A lone glutamate stands among the valines and leucines of the site considered here, on an SH3 domain-containing protein from Flavonifractor. The site spans strands and loops and also includes a pair of arginines.

The target sequence, which may be one domain of the protein, is: MEGNPGRAPRLVGVVVNCLDLTIRKSPGNEAEVTGHLSVLTEVLVDMDKSTEDFYRVLARNGIAGFCPKKYVAIRR

The starting binder is a 113-residue nanobody (VHH): DVQLVESGGGLVQPGGSLRLSCAASESIFSSTHMAWYRQGPGEQRELVAVIFSNGNTHYADSVKGRFTISRDNAKNMVYLLMSNLRPEDTAVYYCNRSSSAPWGQGTQVTVSS

In silico complex, binder last:
Amino acid sequence: MEGNPGRAPRLVGVVVNCLDLTIRKSPGNEAEVTGHLSVLTEVLVDMDKSTEDFYRVLARNGIAGFCPKKYVAIRR
Amino acid sequence: DVQLVESGGGLVQPGGSLRLSCAASESIFSSTHMAWYRQGPGEQRELVAVIFSNGNTHYADSVKGRFTISRDNAKNMVYLLMSNLRPEDTAVYYCNRSSSAPWGQGTQVTVSS
């Protein structure tokens, strides 16, 4: 929880609707970039840290941050 | 997990055409985003084309205008129609729902004069 992005409960999502997804330090399209994920990259989604319009995500390669919800499809 | 089986590969002359097929299990009919990847000799696996559940598609620059990805949701199938094939398209082709493992056996495409 305290900055440990591996904490449950977590949903699995997949990067969609773009070839390259910018991940940012905080919610917002102007926040500092923390990394990029390619299309169909699997991510863990932390619903507790997500906002109305942004998911908090963690990729296996260690990139973590926020992205617009429309670019992540939740897998059941 | 979903099992994906690639087929339709073969030996073809430059300028020829092939259609690859990807059969997915029936457990994921309505929300599948699917992609084709390929790996040539001594190369890293690369994205070729992607089709999203809303029908939108994207292609690698190297195949734009020559390859078409399509989907038949009723049959749980994804296709890659390859036209005007070049030797550089020689690779094992894979379909997948993600950019990572697991990968199927793939289907070999060899373009040679």
């Amino acid at each position: 929880m305290e900055g440990n992005p591996g904490r449950a409960p977590r949903l699995v999502g997949v990067v969609v609707n773009c070839l390259d997804l910018t991940i940012r330090k905080s919610p917002g399209n102007e926040a500092e970039v923390t990394g990029h994920l390619s299309v169909l990259t699997e991510v863990l989604v932390d619903m507790d840290k997500s906002t109305e319009d942004f998911y908090r995500v963690l990729a296996r390669n260690g990139i973590a941050g926020f992205c617009p919800k429309k670019y992540v499809a939740i897998r059941r | 997990d979903v099992q994906l089986v690639e087929s339709g590969g073969g030996l073809v002359q430059p300028g020829g055409s092939l259609r690859l097929s990807c059969a997915a299990s029936e457990s994921i009919f309505s929300s599948t985003h699917m992609a084709w990847y390929r790996q040539g000799p001594g190369e890293q696996r690369e994205l070729v084309a992607v089709i999203f559940s809303n029908g939108n598609t994207h292609y690698a620059d190297s195949v734009k205008g020559r390859f078409t990805i399509s989907r038949d949701n009723a049959k749980n199938m994804v296709y890659l129609l390859m036209s005007n094939l070049r030797p550089e398209d020689t690779a094992v082709y894979y379909c997948n729902r993600s950019s990572s493992a697991p990968w199927g056996q793939g289907t070999q495409v060899t373009v040679s004069s």

All structures and outcomes here are computed predictions, and none comes from an assay. Numbering is sequential along each chain, not an antibody scheme, and residues belong to the binder unless marked as the target's.

In the starting model, H33 of CDR1 rests on target V16. In CDR2, F52 covers target V16, N17 and V39, and H58 meets target L19. In CDR3, R97, S98 and S99 engage target R75, E42 and L40, respectively. Each mutant is made from, and compared with, the working design, meaning the best so far.

## Mutant 1: I28G+S53N

Neither I28 in CDR1 nor S53 in CDR2 has a consistent target contact. Mutating both is predicted to be deleterious, and the binder can no longer be placed reliably. Contacts do not explain this, although glycine might loosen CDR1.

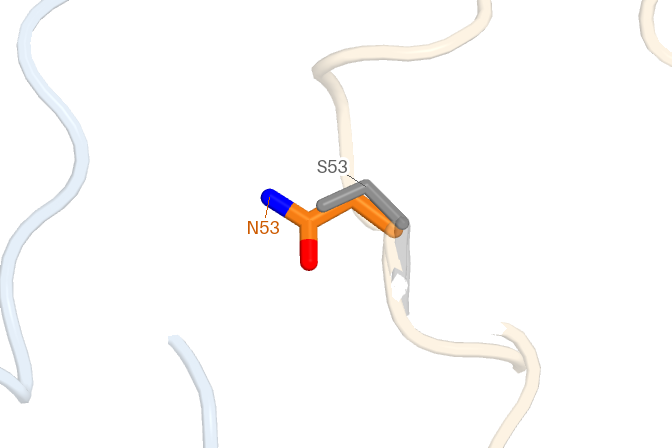
S53N is overlaid on the earlier pose, with the old side chain gray and the new one orange; target residues, blue in close-ups, are too distant to appear. Only one of the repeated predictions is pictured each time, with dashes for its possible hydrogen bonds; a bond that most other predictions lack is treated as absent in the text.

## Mutant 2: R97W

R97 in CDR3 lies against target R75, bringing two positive charges together. With tryptophan in its place, the modelled interface deteriorates sharply, and no dependable binding geometry emerges. Any relief of charge repulsion may be outweighed by exchanging a flexible, polar side chain for a rigid ring system.

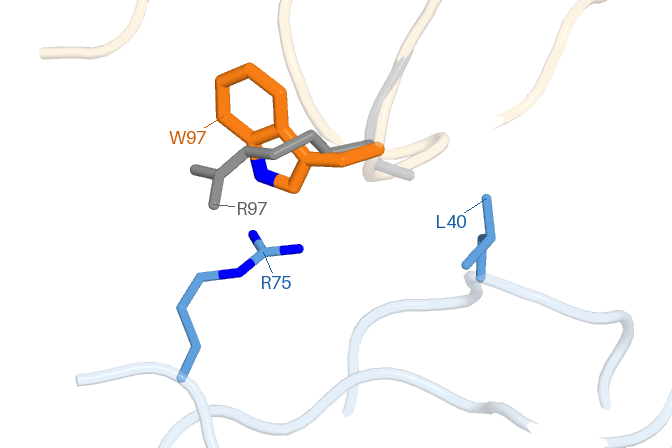
R97W is overlaid on the earlier pose beside target L40 and R75.

## Mutant 3: S53N+Y59P+S99A

S53 and Y59 in CDR2 lack stable contacts, while S99 in CDR3 forms a backbone-to-backbone hydrogen bond with target L40. The modelled interface improves, and this mutant becomes the working design.

The binder shifts, leaving N53 grazing target R75, P59 grazing target N17, and A99 grazing target L19, S38 and V39. F52 leaves target N17 and V39. H33 moves from target V16 onto target V14 and E42, forming a hydrogen bond with the glutamate. This polar pairing may account for the gain, but no single mutation can be credited.

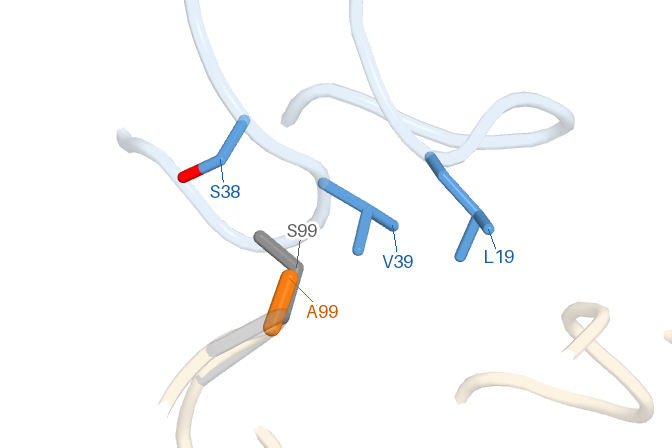
S99A appears with target L19, S38 and V39, with the old binder overlaid on the new pose.

## Mutant 4: V50T+P59R

In CDR2, V50 nestles against target V16 and L40, and P59 brushes target N17. The predicted effect of this pair is strongly negative, with no reliable placement of the binder. Threonine keeps valine's shape but brings a hydroxyl into a hydrophobic contact, a plausible cost that cannot be separated from the loss of proline.

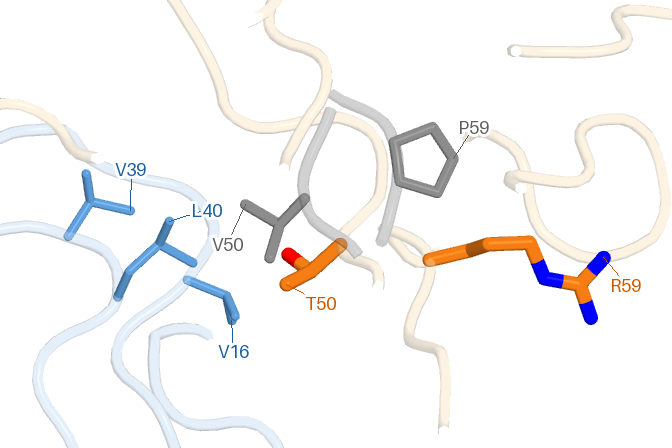
V50T+P59R is shown with target V16, V39 and L40.

## Mutant 5: F52I

The ring of F52 in CDR2 now spans target V14, V16, A73 and R75. Isoleucine here is predicted to be highly beneficial and is carried into the working design.

I52 retains only the contact with target V14, while framework L47 gains one with target L19. A compact, branched hydrophobic side chain may let the surrounding surfaces settle together better than the ring does, even though it touches fewer residues itself.

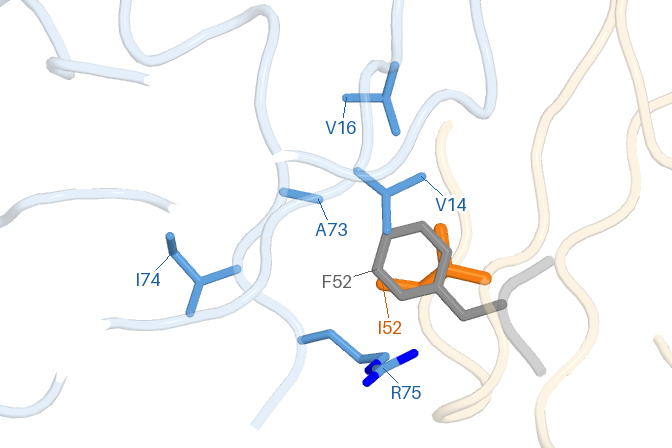
F52I is shown with target V14, V16, A73, I74 and R75.

## Mutant 6: H58E

H58 in CDR2 lies across target V16 and A73. Substituting glutamate has a large negative predicted effect and leaves the binding mode uncertain. These nonpolar neighbours probably suit a ring better than a carboxylate, which is costly to remove from water.

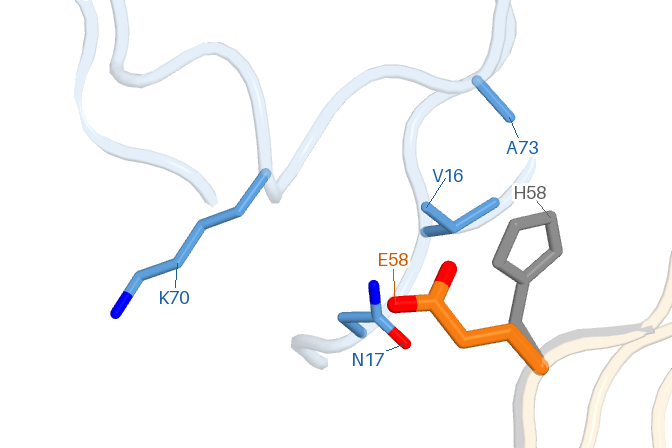
H58E is overlaid on the earlier pose near target V16, N17, K70 and A73.

## Mutant 7: N53H+N96R+R97L

N53 in CDR2 just reaches target R75, and N96 and R97 in CDR3 skim target L40. Together the three mutations are predicted to be strongly deleterious.

H53 nevertheless leans on target R75 and hydrogen-bonds to the backbone of target R76, while R96 and L97 remain in marginal contact with target L40. The contacts do not explain the loss, which might instead reflect altered CDR3 conformation.

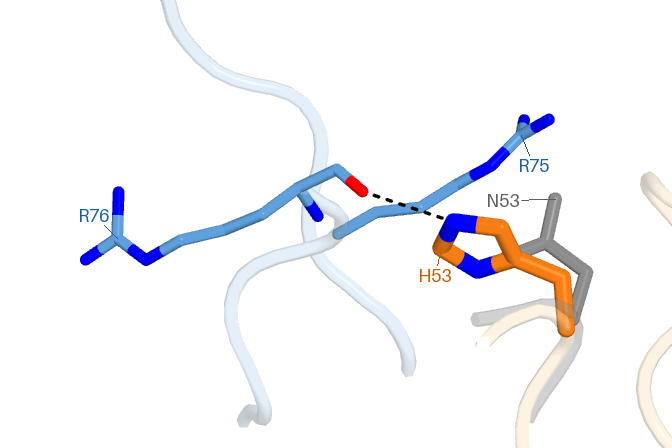
N53H is shown with target R75 and R76.

## Mutant 8: H33M+A99F

H33 in CDR1 contacts target V14 and hydrogen-bonds to target E42, while A99 in CDR3 lightly touches target S38 and V39. The modelled interface deteriorates severely, leaving no trustworthy arrangement. Methionine cannot replace histidine's hydrogen bond, and phenylalanine may crowd the target; either could be responsible.

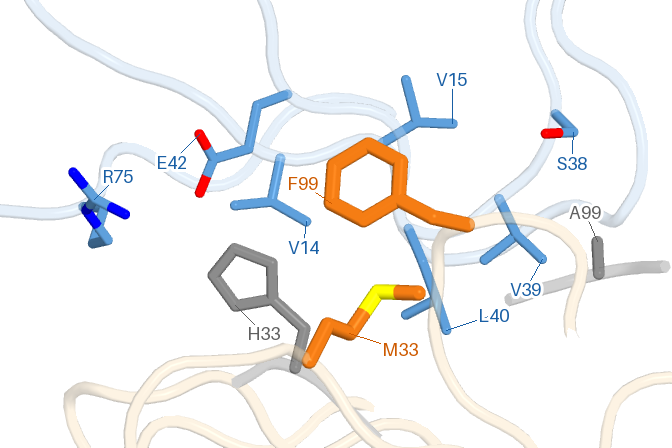
H33M+A99F is overlaid on the earlier pose among target residues including V14, S38, V39 and E42.

## Mutant 9: P59L

P59 in CDR2 has only a glancing contact with target N17. Leucine at this position is predicted to be highly deleterious, and the binder's position becomes uncertain. So slight a contact hardly explains the result, but proline's restricted backbone may help maintain the shifted pose.

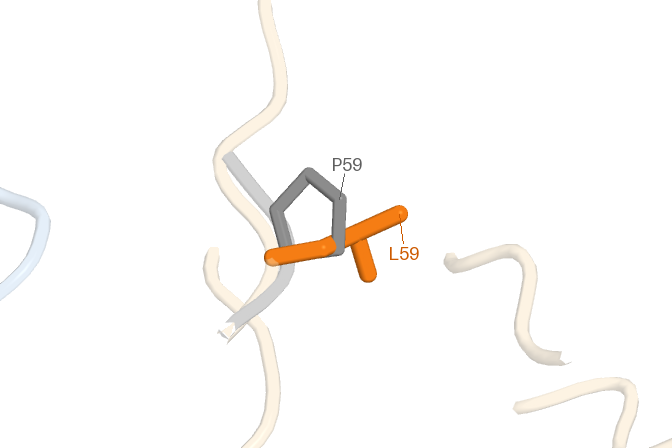
P59L is overlaid on the earlier pose, with no target residue near enough to draw.

## Mutant 10: M34L+V50S+A99K

M34 in CDR1 grazes target L40, V50 in CDR2 sits against target V16 and L40, and A99 in CDR3 skirts target S38 and V39. The predicted effect is strongly negative, and no clear docking results. Serine probably weakens the hydrophobic contact at position 50, although the long, charged lysine or the leucine could also contribute.

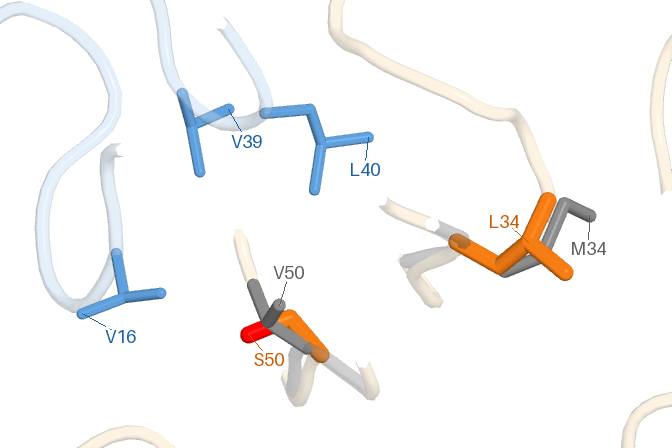
V50S and M34L are overlaid on the earlier pose with target V16, V39 and L40.

## Mutant 11: S98H

S98 in CDR3 makes minimal contact with target L40. On mutation to histidine, the modelled interface deteriorates greatly and the binder lacks a reliable orientation. The ring may be hard to accommodate, or serine may support the loop's shape.

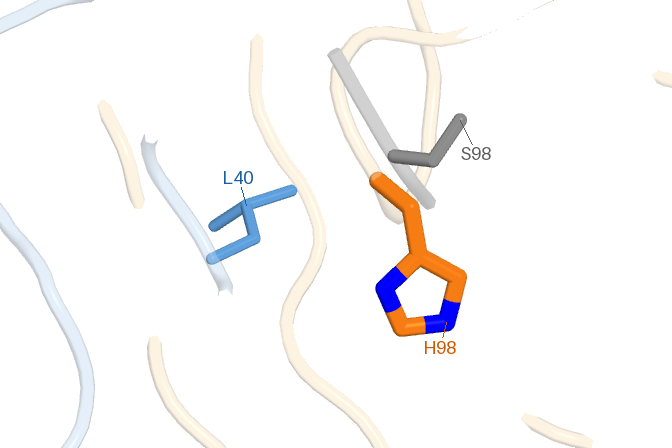
S98H is overlaid on the earlier pose next to target L40.

## Mutant 12: N54Q+R97L+S98A

N54 in CDR2 brushes target R75 and R76, while R97 and S98 in CDR3 just reach target L40. This combination is predicted to be strongly deleterious.

The longer Q54 lies along target R75 and hydrogen-bonds to the backbone of target R76, and L97 and A98 still skim target L40. As in mutant 7, an added hydrogen bond accompanies a large loss that contacts do not explain. The shared R97L is a possible cause, but is not isolated.

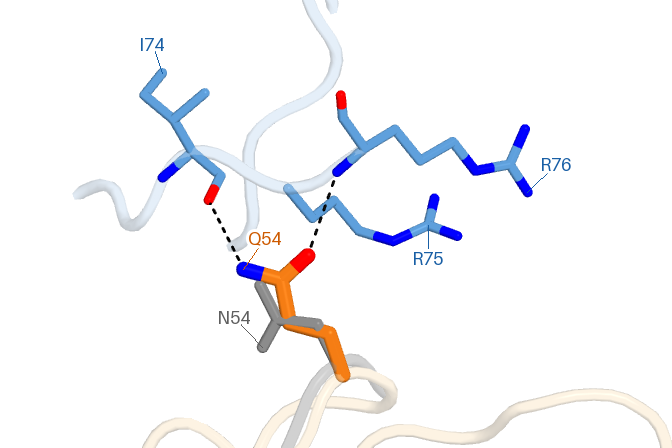
N54Q is shown with target I74, R75 and R76.

## Mutant 13: S98G+A99W

In CDR3, S98 lightly touches target L40, and A99 does the same with target S38 and V39. The predicted effect is large and negative, with the complex poorly defined. Glycine may make the loop too flexible, and tryptophan may need more room than this surface offers.

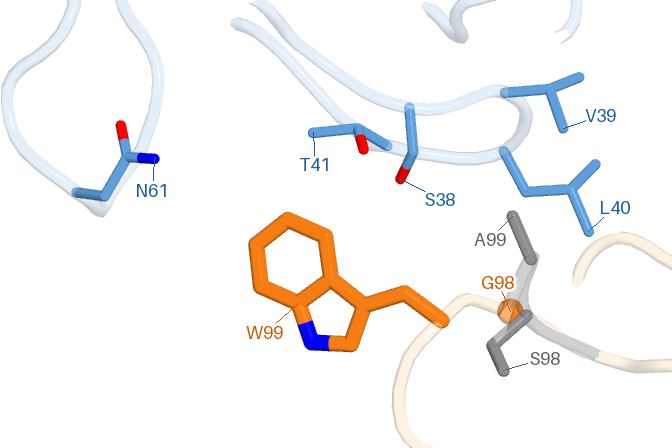
S98G+A99W is overlaid on the earlier pose with target S38, V39, L40, T41 and N61.

## Mutant 14: I52S+N53K

In CDR2, I52 rests on target V14 and N53 grazes target R75. The modelled interface deteriorates sharply, and new contacts cannot be assigned with confidence. Serine likely gives up hydrophobic packing, while lysine may be repelled by the target's arginine.

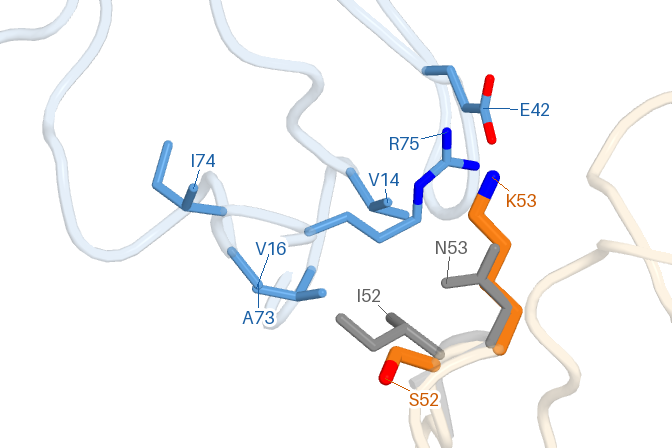
I52S+N53K is overlaid on the earlier pose among target residues including V14, E42 and R75.

## Mutant 15: M34W+N54A+P59H

M34 in CDR1 makes slight contact with target L40; in CDR2, N54 skims target R75 and R76, and P59 skims target N17. The set is predicted to be highly deleterious and yields no dependable pose. Losing proline may matter, as in mutant 9, but tryptophan's bulk or the lost asparagine could also be involved.

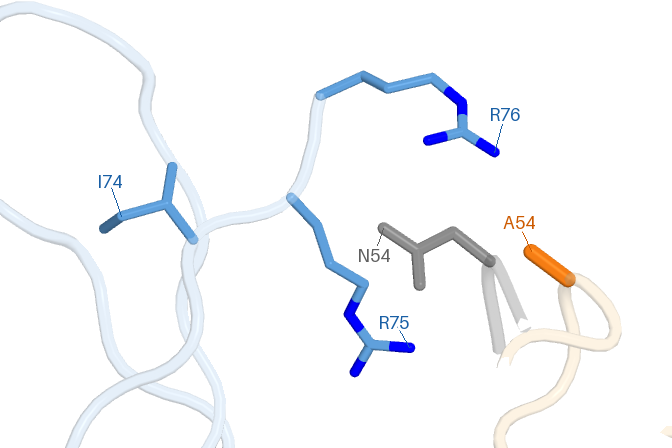
N54A is shown with target I74, R75 and R76.

## Mutant 16: I52G

This mutation removes the CDR2 side chain that meets target V14. Its predicted effect is strongly negative, and the binder's placement is unresolved. Glycine probably leaves a gap and loosens the backbone, suggesting that the advantage of a smaller residue at position 52 has a limit.

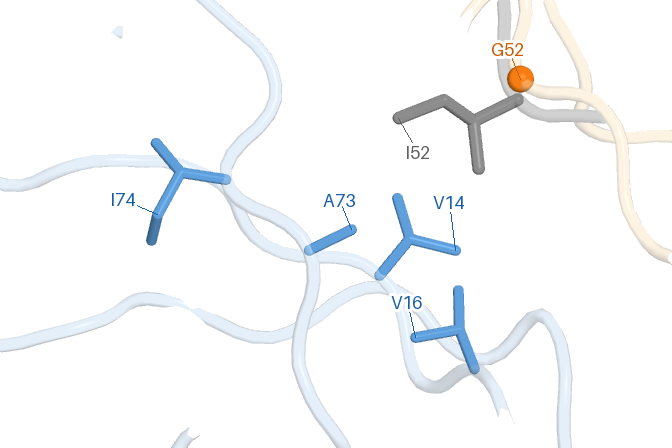
I52G is overlaid on the earlier pose with target V14, V16, A73 and I74.

## Mutant 17: M34H+V50L+S98Y

M34 in CDR1 and S98 in CDR3 brush target L40, while V50 in CDR2 fits against target V16 and L40. With all three mutated, the modelled interface deteriorates severely and has no reliable geometry. Leucine remains hydrophobic, so crowding around target L40 is a plausible cause, though the individual contributions are unknown.

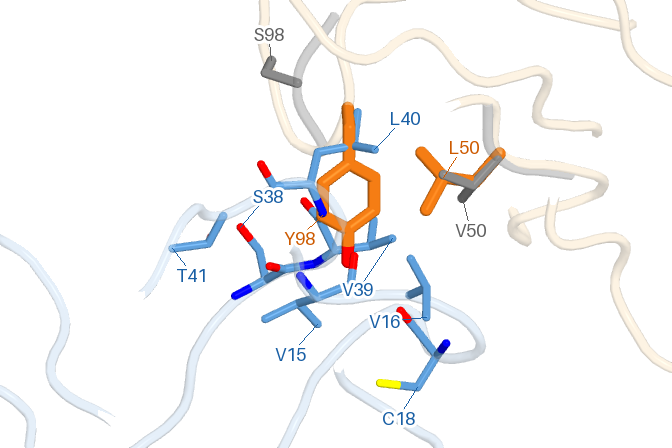
S98Y and V50L are overlaid on the earlier pose among target residues including V16, V39 and L40.

## Mutant 18: I52F+H58F

In CDR2, I52 contacts target V14, and H58 covers target V16 and A73. Phenylalanine at both positions is predicted to be deleterious.

F52 again spans target V14, V16, A73 and R75, and F58 keeps histidine's partners. Reversing F52I probably explains the loss, so the merit of F58 alone remains open.

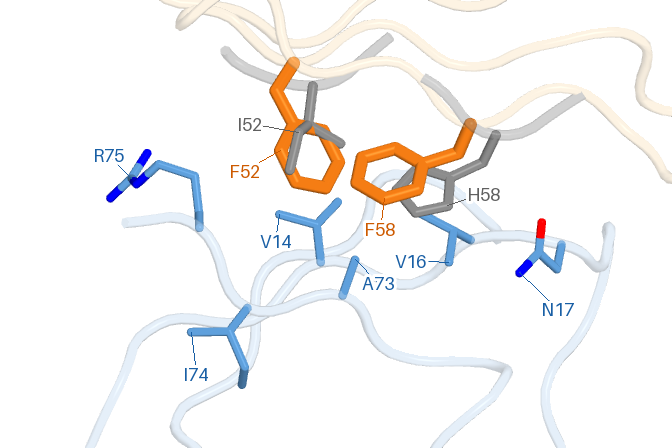
I52F+H58F is shown with target V14, V16, N17, A73, I74 and R75.

## Mutant 19: S31I+N53S

S31 in CDR1 has no persistent target contact, and N53 in CDR2, here returned to serine, just reaches target R75. The predicted effect is positive, and both mutations enter the working design.

I31 also lacks a persistent contact, and S53 still only grazes target R75. The contacts do not explain the gain, and neither mutation can be credited alone.

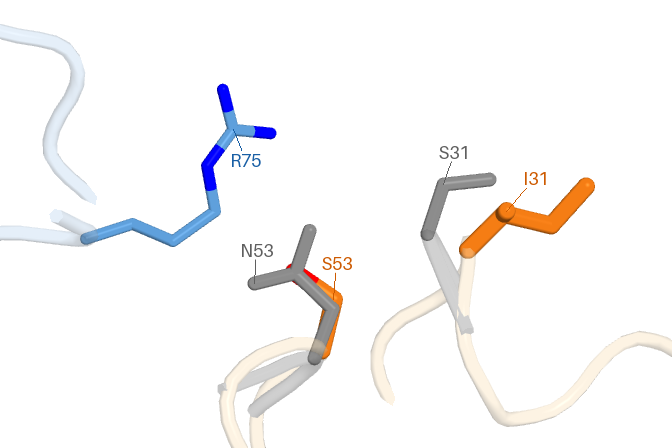
S31I+N53S is shown with target R75.

## The resulting design

Mutant 19 is the best design overall, with a modelled interface greatly improved over the start. It carries S31I+F52I+Y59P+S99A, and its sequence is: DVQLVESGGGLVQPGGSLRLSCAASESIFSITHMAWYRQGPGEQRELVAVIISNGNTHPADSVKGRFTISRDNAKNMVYLLMSNLRPEDTAVYYCNRSASAPWGQGTQVTVSS

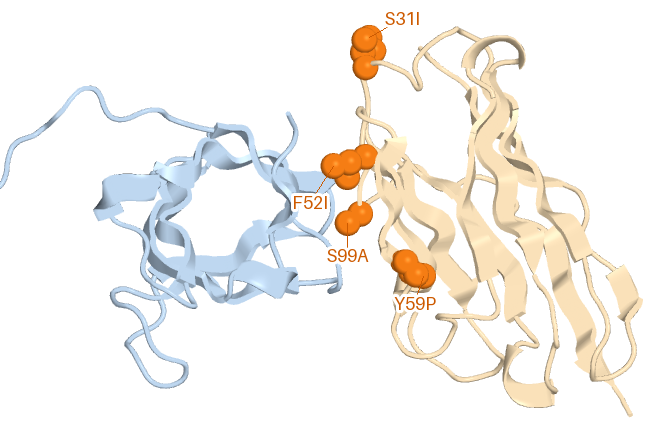
The whole complex is shown with the target pale blue, the binder pale orange, and side chains that differ from the start as orange spheres.

Its confidently predicted interface rests on CDR1, CDR2 and the framework. H33 hydrogen-bonds to target E42 and contacts target V14 and L40. A35 meets target L40, V50 bridges target V16 and L40, I52 sits on target V14, N54 lies against target R75, and H58 covers target V16 and A73. From the framework, Y37 engages target L19 and V39, and L47 engages target N17, C18 and V39.

The predictions favor a closely fitted hydrophobic surface with a hydrogen-bond partner for the target's glutamate: histidine at binder position 33, compact branched side chains at 50 and 52, and a ring at 58, with A35, Y37 and L47 alongside. The evidence is most direct for I52, since positions 33 and 50 change only in combinations and those three flanking residues are never varied. The predictions also favor keeping P59, R97, S98 and a small residue at 99, despite their slight contacts. They disfavor glycine or phenylalanine at 52, glutamate at 58 and bulky rings at 97 and 98. Less directly, they argue against polar residues at 50 and 52, large residues at 99, and relying on an extra hydrogen bond to target R76 to offset changes in CDR3.